# Fitting a Helical Minibinder to Peptidase M24

The starting design is a 63-residue minibinder that lays its first two helices against a largely helical surface of Peptidase M24 from Cupriavidus necator. Every structure and binding outcome here is predicted, and none is measured.

Target sequence: MDKPVFDYAARWQRAAALMEQQDVDALLLMKPANLAYFTGDGRPCALALLTRTLHCVVAVPACDLASIRRTSVATELRSFQSEVEMFHGFRDVLKELDLTQATIAIEKNFFDAALYDVFVAHILPKAHVVSATPIVSQLRMLKDVAEMASIKAAAKVADSGMDAVSRALRPGIREIEIAGEAEFAMRKAGAE

Starting binder: SSEEMFKMIVSQLRGILEKQIQRMKKAGLSKRLIKRLLYIFADFIAGDSEEIRKELYKFVENV

Predicted structure:
Amino acid sequence: MDKPVFDYAARWQRAAALMEQQDVDALLLMKPANLAYFTGDGRPCALALLTRTLHCVVAVPACDLASIRRTSVATELRSFQSEVEMFHGFRDVLKELDLTQATIAIEKNFFDAALYDVFVAHILPKAHVVSATPIVSQLRMLKDVAEMASIKAAAKVADSGMDAVSRALRPGIREIEIAGEAEFAMRKAGAE
Amino acid sequence: SSEEMFKMIVSQLRGILEKQIQRMKKAGLSKRLIKRLLYIFADFIAGDSEEIRKELYKFVENV
Repeated sequence: MDKPVFDYAARWQRAAALMEQQDVDALLLMKPANLAYFTGDGRPCALALLTRTLHCVVAVPACDLASIRRTSVATELRSFQSEVEMFHGFRDVLKELDLTQATIAIEKNFFDAALYDVFVAHILPKAHVVSATPIVSQLRMLKDVAEMASIKAAAKVADSGMDAVSRALRPGIREIEIAGEAEFAMRKAGAE
Repeated sequence: SSEEMFKMIVSQLRGILEKQIQRMKKAGLSKRLIKRLLYIFADFIAGDSEEIRKELYKFVENV
């Protein structure tokens, strides 16, 4: 709640325009950086589907559900207890959204080849699968006004790290000790 | 205009690192330790943005 709020609706609108331009019906995202970009929360082991119609489904491990509800702007949240549940759950989402035979863009270079084959067979068996990179790369170069607020947050985190370095300095201190003090202070100041 | 905003944000974040460089130099830190700390700072500042991290790493590499 104390993180900068980006205009995620505008990001989704731009994504939908690019999806329409490239005849893509939905983005299926797993990289934490892309999840954060589109939903505000980029935790690992999460999966997001963003449709051309501006519906965003995020699935997370069940233990993460309460926390991600407070931080994600997804239009729908799902949870799973296992990888098998996740696969079946997302197949159901695709069916509910009428996307089982759609063109779905995925982050192909996030997978090794064996994992890619298993993932596609279980979630996207009838879909036309393309790379999400052309769409995501173009969108990530675009900026919005909320990113300016992140600069202020970054400045405070950096100052906290340096303040900790200054307090820890003494003759004989090891570099690893100084680095640890900085990391701890910056983690506390930027606490999620 | 969006590319211009990205360049402006990167420039501001580099300014944050430049401030800390001056503080580190005043504190008498070695160039090696300054560079090590700047990579750590860049990671925290960039967060989940690989595009920003890449740009900040380019800056730190040349310090």

Residues with three-digit numbers belong to the target. On binder helix 1, M5 and I9 rest on K143, while I9, Q12 and L13 gather around I151. Farther along, K19, Q20 and R23 meet an acidic patch at D159 and D163. On binder helix 2, F41 covers A158, G161, M162 and M186, while R32 and R36 form salt bridges with E175.

Each step makes one or more replacements in the parent, meaning the best design so far.

## The two contact helices

Step 1. What is the binding consequence of M5R/R36V/F44N?

Prediction: Decline. R5 leaves K143 for M148 and a salt bridge with D144, but V36 gives up the bridge to E175. Where F44 spans E183, M186 and R187, the smaller N44 reaches only M186, and the pose shifts. The helix 2 losses may outweigh the new charge pair.

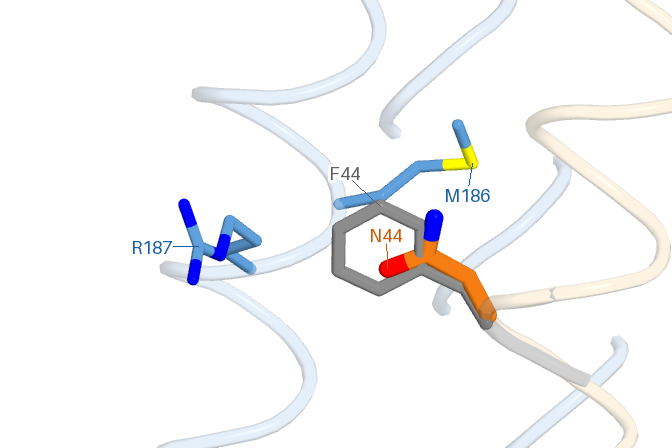
F44N near target M186 and R187, with the old binder laid onto the new pose, the old side chain gray, the new one orange and target residues blue. These views use one predicted model apiece and draw its polar contacts as dashes; a bond that most other predictions lack is treated as absent in the text.

Step 2. Is binding preserved, improved, or reduced following I9R/I16L/R23Y?

Prediction: Greatly reduced. The variant cannot be placed reliably, so its contacts are unknown. In the parent, I9 and I16 supply nonpolar packing, and R23 pairs with D159 and D163. Tyrosine cannot form those salt bridges, which is one possible cause.

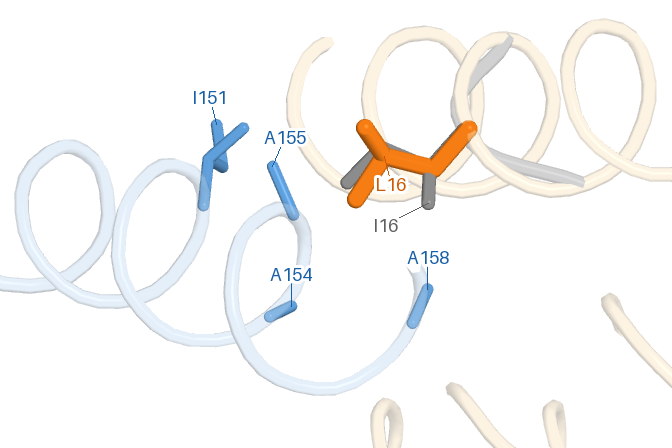
I16L laid onto the parent's pose, beside target I151, A154, A155 and A158.

Step 3. Which direction does binding move with I9A/L37F/E50V?

Prediction: Sharply downward, with no dependable pose. Alanine shortens the side chain that meets K143 and I151, and phenylalanine may crowd the space L37 occupies among V165, I178 and A179. Binder E50, on helix 3, has no lasting target contact to lose.

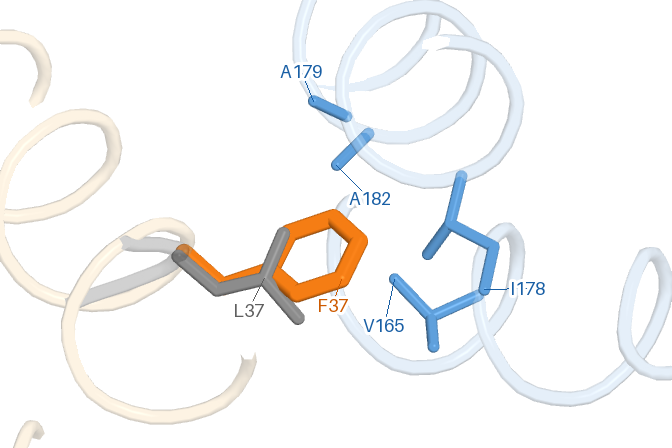
L37F laid onto the parent's pose, among target V165, I178, A179 and A182.

Step 4. Say the binder carries R23D/A27M/L33Q. Gain, loss, or no real change in binding?

Prediction: Loss. M27 gains packing on M162, S166 and L169, and Q33 stays against E175. D23, however, forfeits the salt bridges to D159 and D163 and only grazes M162. Reversing the charge beside this acidic patch probably costs more than the added packing returns.

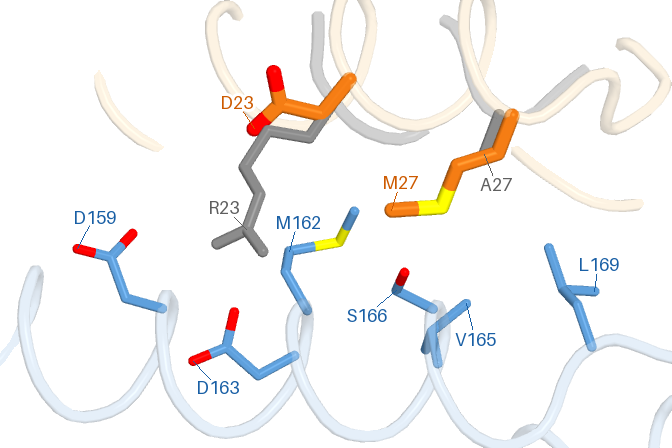
R23D/A27M with target D159, M162, D163, S166 and L169.

Step 5. Is M5R alone an upgrade?

Prediction: No, more of a sidegrade. M5 rests on K143, whereas R5 finds no steady partner. Elsewhere, E175 trades its salt bridge with binder R36 for a hydrogen bond with binder S30. The even result suggests that the helix 2 replacements contribute to the decline in step 1. The starting design remains the parent.

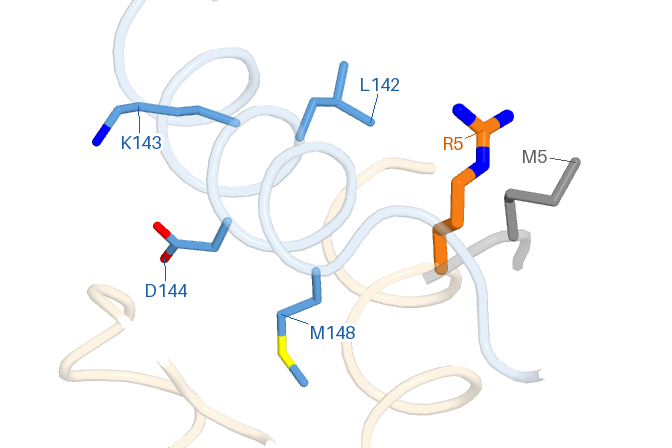
M5R beside target L142, K143, D144 and M148.

## Around target M162 and M186

Step 6. What verdict describes the binding consequence of Q12L/L13H/A27L?

Prediction: Improvement. L12 and H13 pack against I151 as their predecessors do. Near the end of helix 1, A27 scarcely reaches L169, but L27 settles against both S166 and L169. That extra reach is a plausible benefit, though no replacement is isolated. All three carry forward into the new parent.

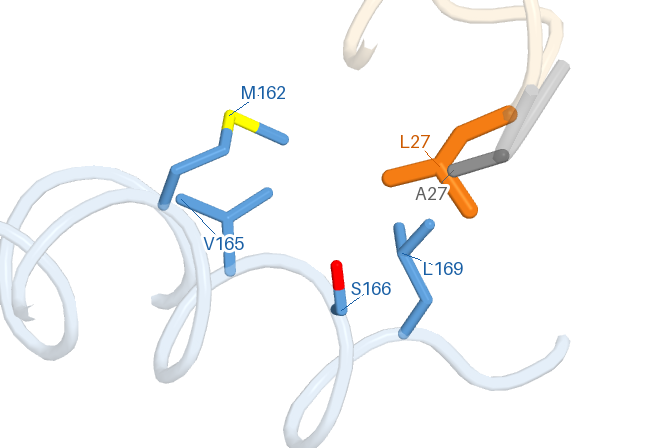
A27L with target M162, V165, S166 and L169.

Step 7. Following F44L, is binding preserved, improved, or reduced?

Prediction: Preserved. Leucine keeps the contacts that phenylalanine makes with E183, M186 and R187. This helix 2 position therefore seems content with a sizeable nonpolar side chain, aromatic or not. The parent retains F44.

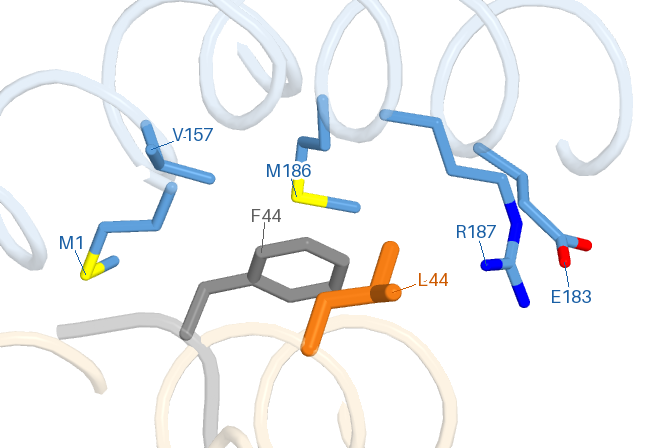
F44L beside target E183, M186 and R187.

Step 8. Which way does binding move with F41S?

Prediction: Downward. Serine keeps M186 but loses the ring's contacts with A158, G161 and M162. The small alanine and glycine likely leave a hollow in the target helix that phenylalanine fills and a short, polar side chain cannot.

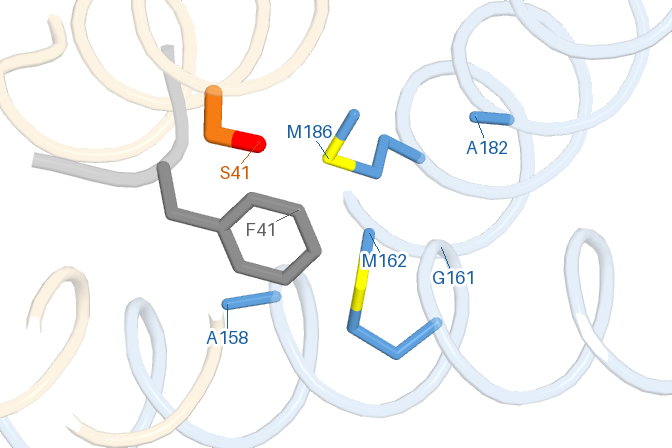
F41S with target A158, G161, M162, A182 and M186.

Step 9. Suppose M5P/Q20E/I45K enters the binder. Gain, loss, or no real change?

Prediction: A large loss, and no trustworthy pose emerges. Proline may disturb helix 1 where M5 meets K143. E20 puts a negative charge where Q20 hydrogen bonds to acidic D159, and K45 puts a positive one where I45 packs on A154. Any of these could contribute.

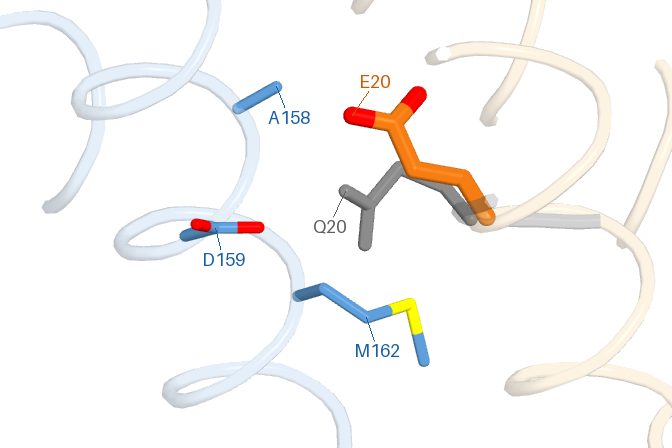
Q20E laid onto the parent's pose, near target A158, D159 and M162.

## The flanks near target D144 and E175

Step 10. Is M8R an upgrade?

Prediction: Yes, an upgrade. M8 has no steady target contact, and R8 only brushes M148, so its own contacts explain little. Nearby, binder I9 gains packing on D144, L12 on M148 and I16 on I151, suggesting that helix 1 sits more snugly. R8 joins the parent.

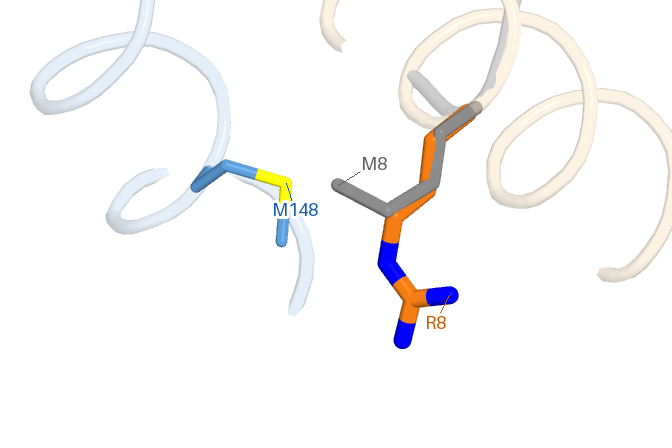
M8R near target M148, with the old binder laid onto the new pose.

Step 11. What does M5R/I9K/L33F mean for binding?

Prediction: Improvement. In this parent M5 packs on D144, and R5 instead forms salt bridges with D144 and E147, despite lying near the like charge of R140. K9 merely skims E147, giving up the packing of I9 on D144, E147 and M148. On helix 2, F33 keeps E175 and adds I178.

The new bridges and the broader side chain may both help. Since M5R alone is neutral in step 5, any benefit from it seems to depend on its surroundings. All three replacements carry forward.

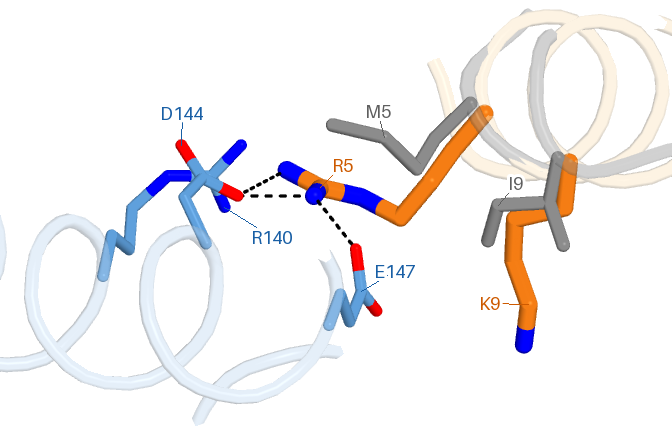
M5R/I9K near target R140, D144 and E147, with the old binder laid onto the new pose.

Step 12. Is binding preserved, improved, or reduced after R5E/R32L/F41S?

Prediction: Greatly reduced. E5 pairs with K143 in place of D144 and E147, L32 loses the salt bridge to E175, and S41 again retains only M186. F41S is already unfavorable alone, and the charge changes on both flanks may deepen the loss.

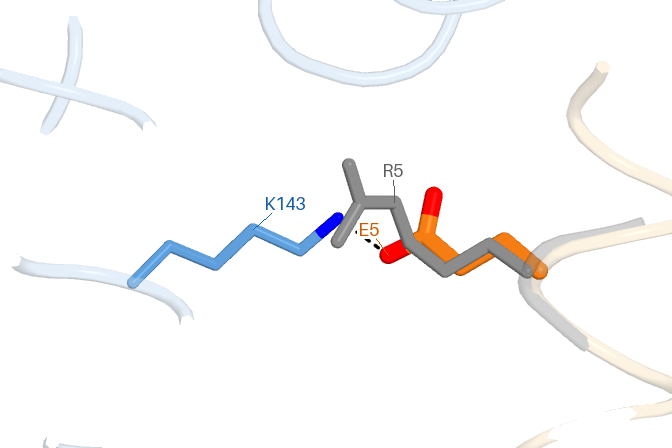
R5E beside target K143, with the old binder laid onto the new pose.

Step 13. In which direction does F33Y move binding?

Prediction: Downward. Tyrosine keeps the packing on E175 and I178 and adds hydrogen bonds to the backbone of I173 and E175, so the contacts do not readily explain the decline. Perhaps those bonds fail to repay the cost of stripping water from the hydroxyl.

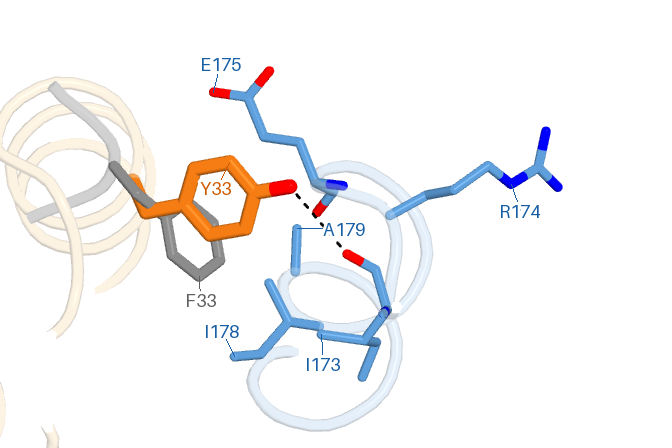
F33Y with target I173, R174, E175, I178 and A179.

## The central face and its rim

Step 14. Say Q20I/L37Y/I40L goes into the binder. Gain, loss, or no real change?

Prediction: A large loss, with the binder's placement left uncertain. I20 cannot keep the hydrogen bond from Q20 to D159. Y37 may be too bulky for the site leucine occupies on V165 and A179, and L40 alters the branching against E183. Their separate effects are unknown.

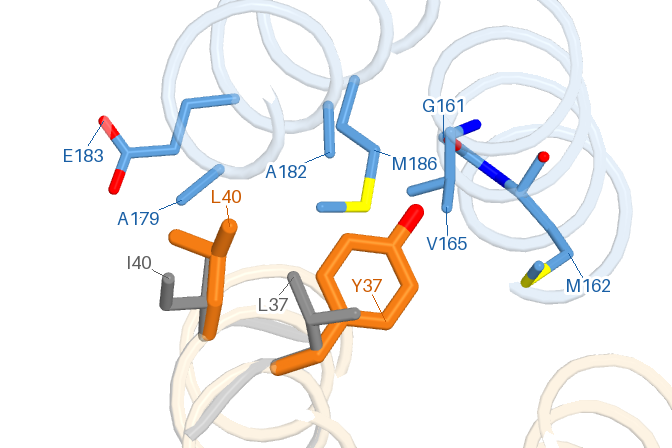
L37Y/I40L laid onto the parent's pose, near target V165, A179, A182 and E183.

Step 15. Is M24D an upgrade?

Prediction: No, a downgrade. D24 still touches M162, but binder Q20 loses its hold on A158 and D159, and R36 loses its bridge to E175. A short, charged side chain is probably a poor partner for the target's nonpolar methionine.

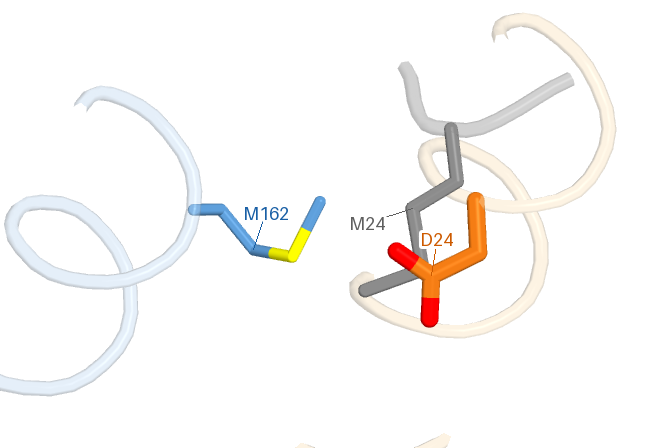
M24D beside target M162.

Step 16. How would you sum up the binding consequence of R36N/F41Q/F44H?

Prediction: Steep decline. N36 drops the E175 salt bridge. Q41 packs on A158 and M186 and hydrogen bonds to the A158 backbone, but lets go of G161 and M162. H44 keeps the partners of F44. Making both phenylalanine sites more polar plausibly weakens the nonpolar center, although R36N may share the blame.

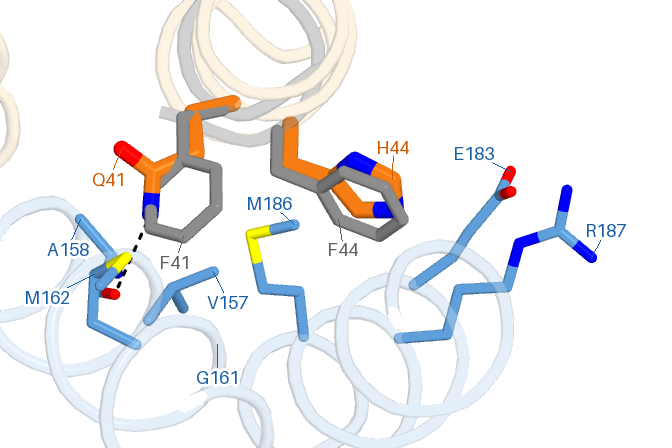
F41Q/F44H with target A158, G161, M162, E183, M186 and R187.

Step 17. Is binding preserved, improved, or reduced with G47W?

Prediction: Preserved. Neither glycine nor tryptophan holds a steady target contact from this binder loop, so the extra bulk appears to go unused. Binder I45 gains packing on A158, while R36 loses its bridge to E175. The parent keeps G47.

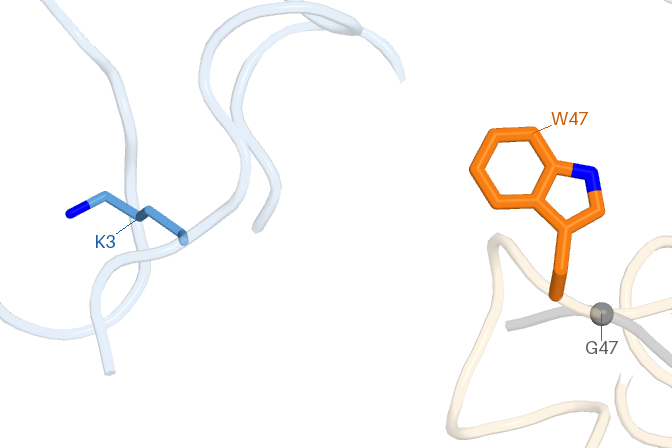
G47W with target K3.

## What the target wants from a binder

The best design is the parent from step 11. It carries M5R/M8R/I9K/Q12L/L13H/A27L/L33F and is predicted to bind far better than the start, with a confidently modelled interface.

Final binder: SSEERFKRKVSLHRGILEKQIQRMKKLGLSKRFIKRLLYIFADFIAGDSEEIRKELYKFVENV

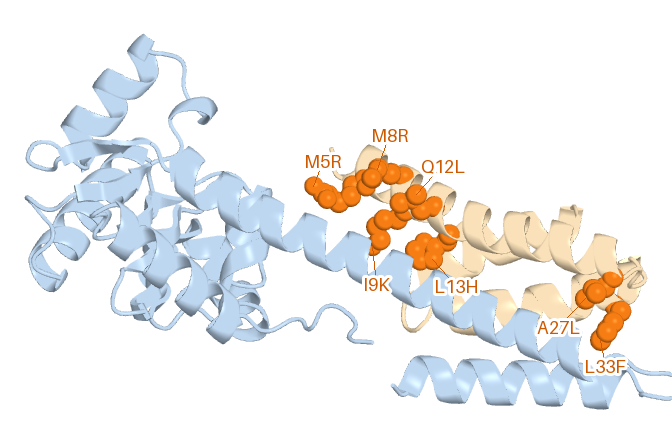
The whole final complex, with the target pale blue, the binder pale orange and side chains that differ from the start as orange spheres.

The predictions favor a nonpolar center. That means phenylalanine at binder position 41 over A158, G161, M162 and M186, methionine at 24 against M162, and phenylalanine or leucine at 44. Phenylalanine also beats tyrosine at 33. Less directly, combined replacements support a leucine at 27 that reaches L169 and a leucine, rather than an aromatic ring, at 37.

Around this center, the predictions favor complementary polar groups: binder K19, Q20 and R23 at the D159 and D163 patch, R32 and R36 at E175, and, in a suitable setting, R5 at D144 and E147. The R36 bridge seems dispensable in some designs, while R8 is favored despite little direct contact.

The changes to avoid, by these predictions, are a small or polar residue at binder position 41, an acid at 24, and probably acids at 20 or 23. An extra hydrogen bond or a bigger loop residue is no guarantee of a predicted gain.